# Designing a minibinder, mutation by mutation

The target is a pyridoxamine 5'-phosphate oxidase N-terminal domain-containing protein.

Target sequence: MTPSPSDPIPLTDAVRALLDGKNFASVATLGPDGAPRNSVVWIKRDGDTVLFSSTDGRQKVRNLRRDPRVSLSVFDLADPYTSAEIRGTAEILPDEGKRLPHELSHKYLGIDPPAEKDDEVRVIIRVVPHRIVGFSA

Starting binder: MSYEEGLEKLNEMFEPETAEAVLKAFLKHGFISEEEAGNVTPAQVFAALQRMQEKAPKNEERRKVMFKLQ

In silico complex, binder last:
Amino acid sequence: MTPSPSDPIPLTDAVRALLDGKNFASVATLGPDGAPRNSVVWIKRDGDTVLFSSTDGRQKVRNLRRDPRVSLSVFDLADPYTSAEIRGTAEILPDEGKRLPHELSHKYLGIDPPAEKDDEVRVIIRVVPHRIVGFSA
Amino acid sequence: MSYEEGLEKLNEMFEPETAEAVLKAFLKHGFISEEEAGNVTPAQVFAALQRMQEKAPKNEERRKVMFKLQ
Repeated sequence: MTPSPSDPIPLTDAVRALLDGKNFASVATLGPDGAPRNSVVWIKRDGDTVLFSSTDGRQKVRNLRRDPRVSLSVFDLADPYTSAEIRGTAEILPDEGKRLPHELSHKYLGIDPPAEKDDEVRVIIRVVPHRIVGFSA
Repeated sequence: MSYEEGLEKLNEMFEPETAEAVLKAFLKHGFISEEEAGNVTPAQVFAALQRMQEKAPKNEERRKVMFKLQ
């Protein structure tokens, strides 16, 4: 039996606190030629996984469907020397009720999100951590 | 040009069409000046995003830009 090098790992309390703050995450995904692409998103922690929302047609979603390897970089806006990089794999889940945008809007802004057109399809990206690197976290 | 240089830098941090909406909002709301745009740093971008996020609850346009990131 060959051991899996990418087994999920638990978060630490310091990393959980960083993810629970109103901090931005930079999400790195792999393009079709293997080139990395970054985008800035809001995040929500779900246990020891990390969620972000996207409309279905974005580059990052197309990239993750082809290759689920993902990295999140987060730093504390109030103390940017506190940071973490979370490397993992992405699961793409439906969000027909657009629940995650509502949860993110309340986390970061404390209000409901703007109305979206019916044809704006949303997905949830769940990042399952396999490796975590922290600084002063 | 200062604007186009700034847009090139933001394209490294955001989805392609999102970057221009973000830069335009930064300039319109004064979070980054036209003089600063061509030399914008990631630290300035995150500071401006934080300010836009803090002001977004009472400003529909800023809220929509924040959701364009999502």

Every structure and outcome here is computed, and none comes from a measurement.

1. Q: What do F46M and L69Q do to the starting binder? A: Predicted binding is greatly reduced. Binder Phe46, in helix 3, rests against target Phe24, Val40 and Phe75, while binder Leu69 only grazes the surface. The candidate cannot be placed reliably on the target. That hydrophobic patch may prefer a ring, but either mutation could be responsible.

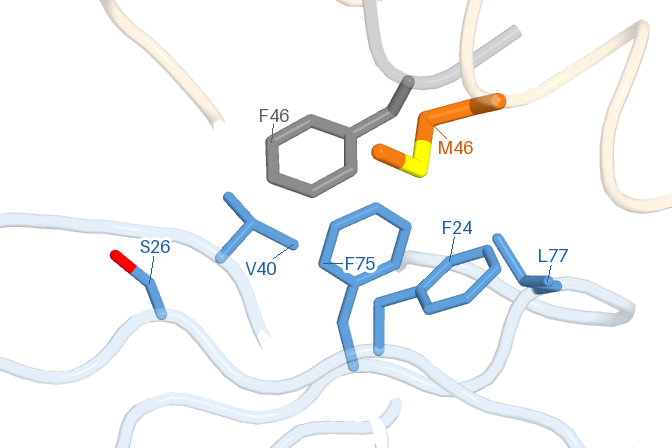
F46M, with the old side chain gray, the new one orange, and target residues including Phe24, Val40 and Phe75 blue. In every panel, a dashed line is a polar contact in that particular model; a bond that most other predictions lack is treated as absent in the text.

2. Q: How do Q53I and Q70M fare? A: They come out ahead in the prediction, and this candidate becomes the running best. Binder Ile53 trades a hydrogen bond to target Trp42 for packing against Trp42 and Leu109. At the binder's tip, Met70 loses glutamine's bond to the target's Trp42 backbone but reaches its Pro101 and Leu104. Extra nonpolar contact at either position may explain the gain.

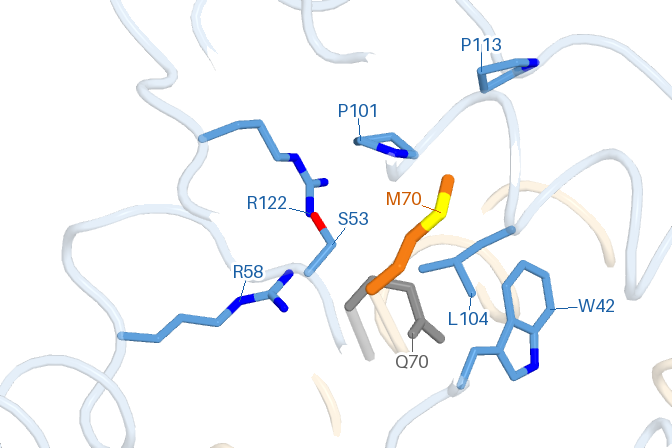
Q70M beside target Trp42, Pro101 and Leu104.

3. Q: What about M13L with L49W? A: The pair is computed to be strongly unfavorable, and no dependable binding mode emerges. Binder Met13 pairs its backbone with target Val40, and binder Leu49 leans on target Phe24. Leucine's branching could disturb the pairing, or tryptophan could be too bulky.

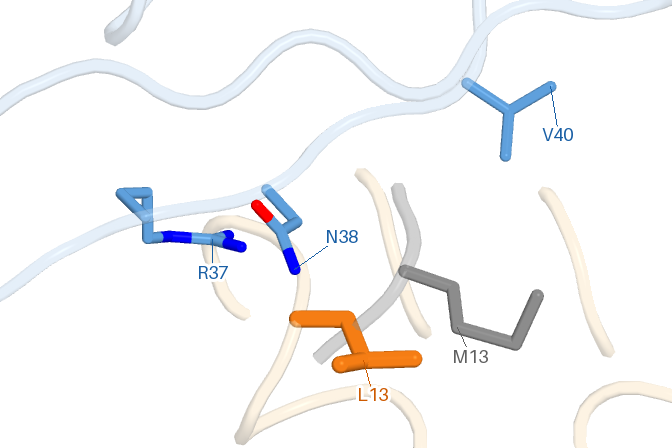
M13L overlaid on the earlier design's pose, near target Arg37, Asn38 and Val40.

4. Q: What follows from E15K and P57Q? A: They are expected to reduce affinity sharply, leaving the binder's placement uncertain. Binder Glu15, in a loop, forms a salt bridge with target Lys60 and hydrogen bonds to the target backbone at Gln59 and Lys60. Lysine reverses the charge and cannot accept those bonds. Replacing binder Pro57, which touches target Leu109, may also cost something.

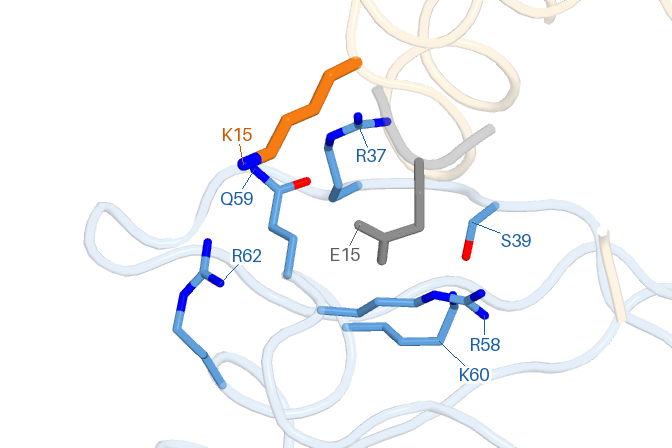
E15K overlaid on the earlier design's pose, near target Arg58, Gln59 and Lys60.

5. Q: How do F46Y and I53Q compare with the running best? A: Predicted binding is improved, and both are kept. Binder Tyr46 preserves the ring contacts with target Phe24, Val40 and Phe75. The restored binder Gln53 hydrogen bonds to target Trp42 and the backbone of target Lys22. These polar links may help, though their effect cannot be separated from the tyrosine's.

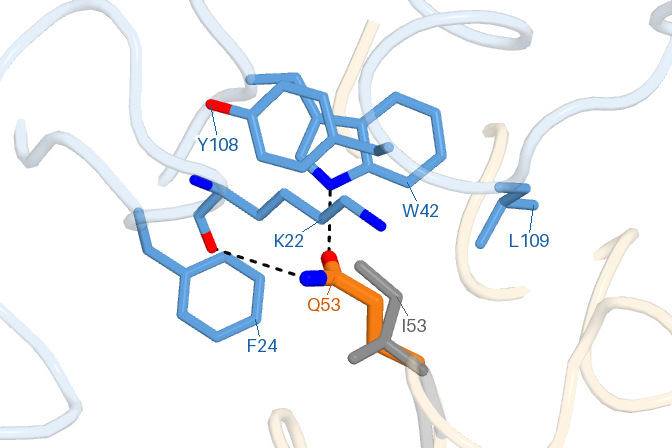
I53Q among target Lys22, Phe24, Trp42 and Tyr108.

6. Q: What happens with M13Y and F14Y? A: The candidate falls far behind in the prediction. Both binder residues leave target Val40 for Asn38, position 13 moving its backbone hydrogen bond and position 14 its packing. The larger side chains may push this segment out of register.

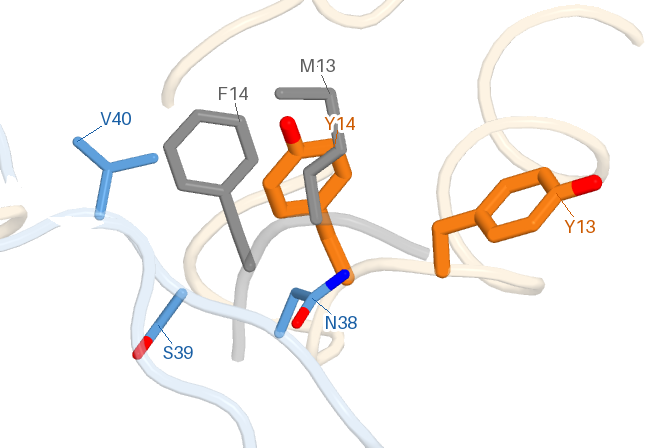
M13Y and F14Y near target Asn38, Ser39 and Val40, with the old binder overlaid on the new pose.

7. Q: And L49Y with F67Y? A: They are predicted to destabilize the complex severely. Binder Leu49 contacts target Phe24, while binder Phe67, in helix 4, lies against target Trp42, Leu109, Pro113 and Pro114. Added bulk or hydroxyls may fit these nonpolar surfaces poorly, but the modelled complex is too uncertain to tell.

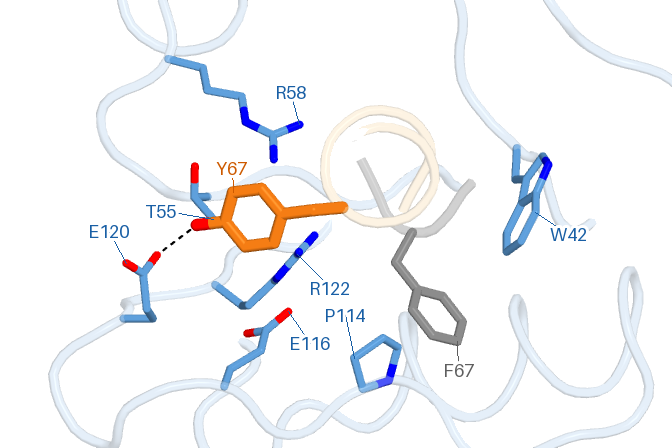
F67Y with target Trp42, Arg58 and Pro114.

8. Q: What is the effect of M66L and M70R? A: Predicted binding is much reduced, with no trustworthy docking arrangement. Both binder methionines touch target Trp42, with position 66 also covering target Phe24 and position 70 target Pro101 and Leu104. A branched or charged replacement may follow this greasy surface less well.

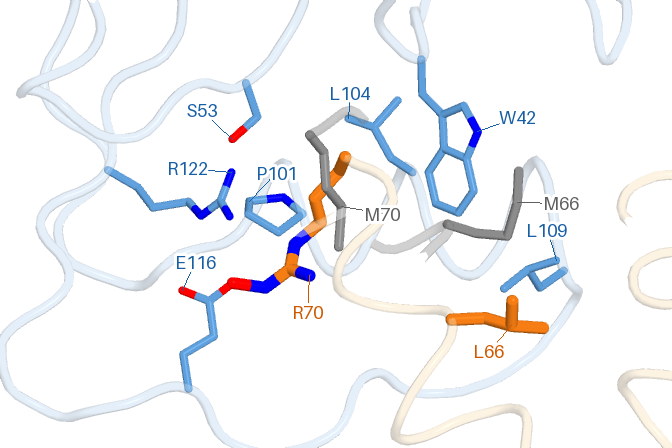
M66L and M70R with target Trp42, Pro101, Leu104 and Arg122.

9. Q: Where do P16E and F67S lead? A: Predicted binding is essentially unchanged, so neither is adopted. Binder position 16 only skims target Arg37 either way. Binder Ser67 keeps target Pro114 but gives up Trp42, Leu109 and Pro113, while binder Lys64 gains contact with that same Pro114. The ring seems more dispensable than its contacts suggest.

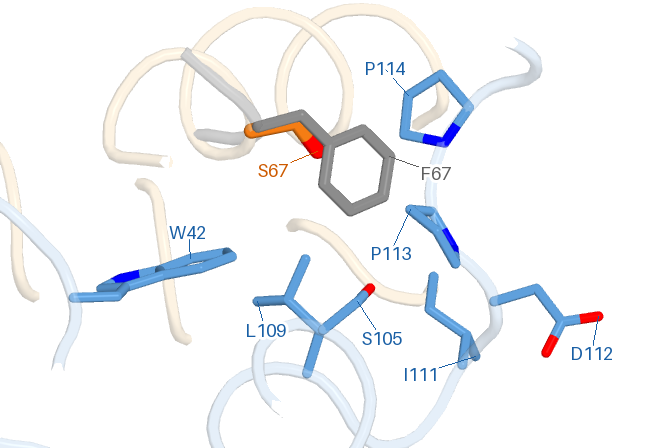
F67S near target Trp42, Leu109, Pro113 and Pro114.

10. Q: What do F67T and M70W bring? A: The combination is computed to be highly unfavorable. Binder Thr67 retains only target Trp42. Binder Trp70 makes just glancing contact, losing methionine's packing and its backbone hydrogen bonds to target Arg58 and Arg122. Since the previous candidate tolerates serine at 67, the bulky tryptophan is the likelier cause.

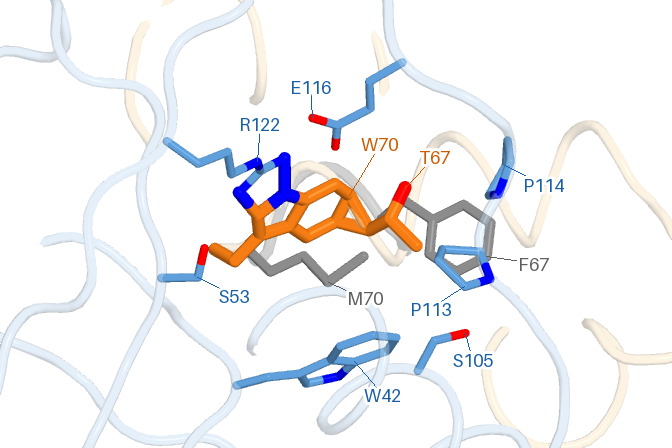
F67T and M70W with target Trp42, Pro114 and Arg122.

11. Q: How does M1S fare alone? A: It is expected to enhance affinity and joins the running best. Neither residue at the binder's N-terminus touches the target consistently, and binder Phe14 and Lys68 lose backbone hydrogen bonds to target Arg37 and Arg58, respectively. The contacts do not explain this gain.

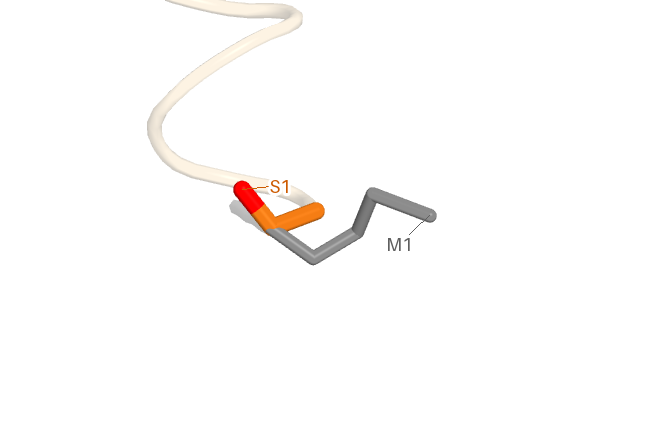
M1S, with no target residue close enough to draw.

12. Q: What about M13L with Q53W? A: This candidate comes out far behind in the prediction, without a reliable bound structure. Tryptophan probably cannot reproduce binder Gln53's hydrogen bonds to target Lys22 and Trp42. Yet isoleucine lacks them too and is tolerated in candidate 2, so bulk may matter more. M13L, shared with candidate 3, is also suspect.

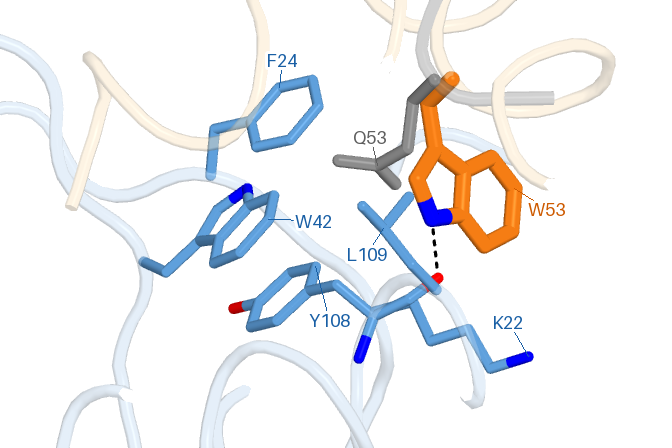
Q53W among target Lys22, Phe24, Trp42 and Tyr108.

13. Q: What happens with S33T and P42E? A: Predicted binding stays about level, and the running best stands. These binder positions, in a loop and helix 3, have no lasting target contact before or after, which fits the lack of effect.

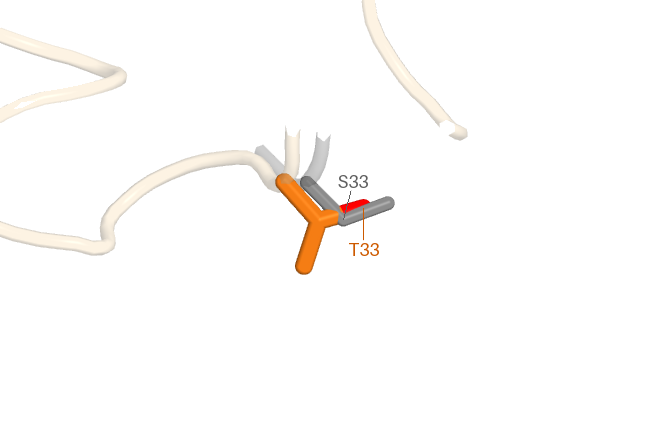
S33T, with no target residue close enough to draw.

14. Q: How do E15K and R63V fare? A: They are predicted to destabilize the complex greatly, and the binder finds no convincing position. Valine may not reach target Ile111 as binder Arg63 does. The mutation shared with candidate 4, however, is E15K, suggesting that positive charge is unwelcome beside target Arg58 and Lys60.

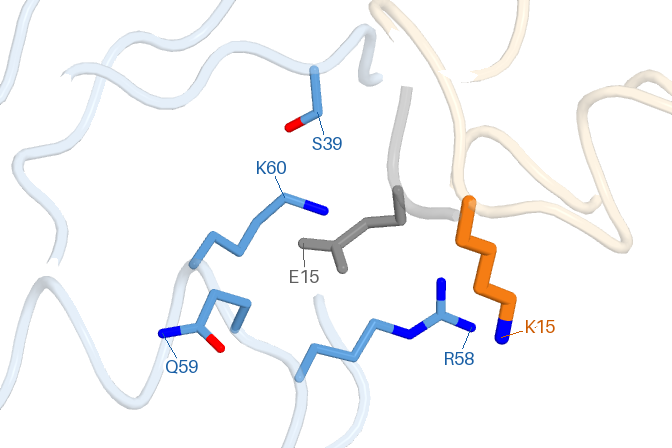
E15K near target Arg58, Gln59 and Lys60.

15. Q: What does L69W do alone? A: It is expected to reduce affinity substantially. In the running best, binder Leu69 nestles against target Phe24, Val40, Val41 and Trp42, pairing backbones with the last. Tryptophan merely brushes target Val40, and binder Met66 loses target Phe24. The ring appears too large for this spot.

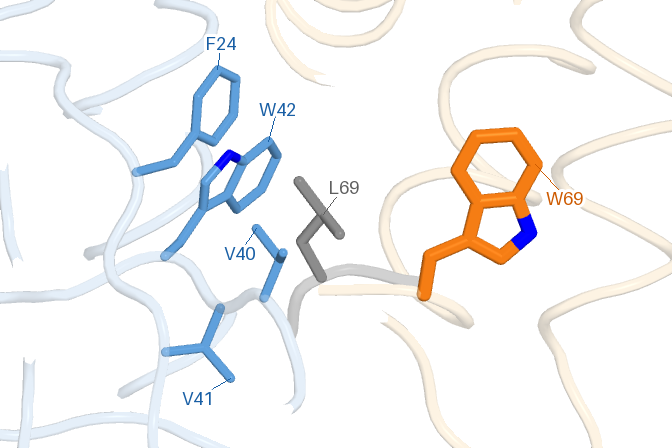
L69W with target Phe24, Val40, Val41 and Trp42.

16. Q: What follows from Q50A and E54A? A: Predicted binding is roughly unchanged, and neither is kept. Binder Ala50 still touches target Leu77, and binder position 54 stays clear of steady contact, so these long helix 3 side chains seem to add little.

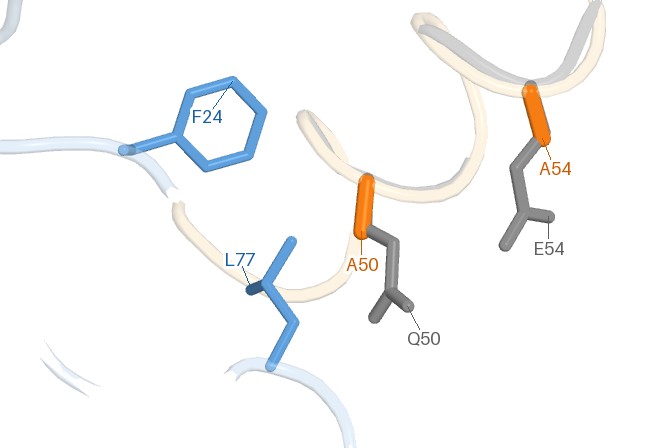
Q50A and E54A with target Phe24 and Leu77.

The overall best is candidate 11, which carries M1S, F46Y and Q70M. It comes out far ahead of the start in the prediction, with a confidently modelled interface.

Final binder: SSYEEGLEKLNEMFEPETAEAVLKAFLKHGFISEEEAGNVTPAQVYAALQRMQEKAPKNEERRKVMFKLM

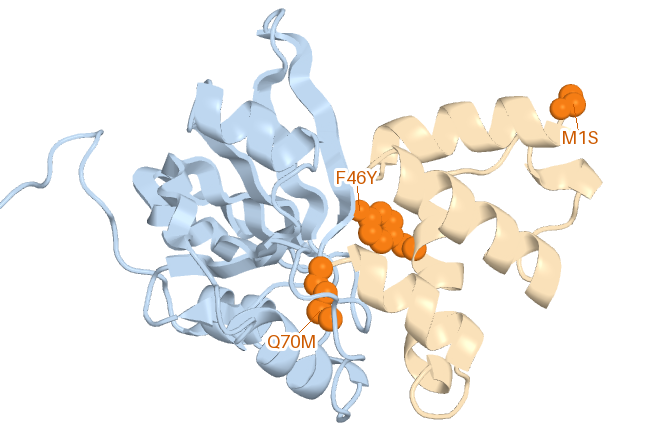
The final complex, with the target pale blue, the binder pale orange and side chains that differ from the start as orange spheres.

The predictions favor a binder that covers the target's hydrophobic surface around Phe24, Val40 and Trp42 without crowding it. On the binder, that suggests an aromatic ring at 46, leucines at 49 and 69, and flexible methionines at 66 and 70. Polar contacts complete the fit: an acidic residue at 15 facing target Lys60, glutamine at 53 bonding to target Lys22 and Trp42, and backbone pairing from binder Met13 and Leu69 to target Val40 and Trp42. Binder positions 50 and 67 appear able to accept small residues.

The clearest thing to avoid is tryptophan at binder position 69. Lysine at 15, replacements for Met13 and Phe14, and large rings at 49, 53 or 70 also look unfavorable for predicted binding, though that evidence comes only from paired mutations.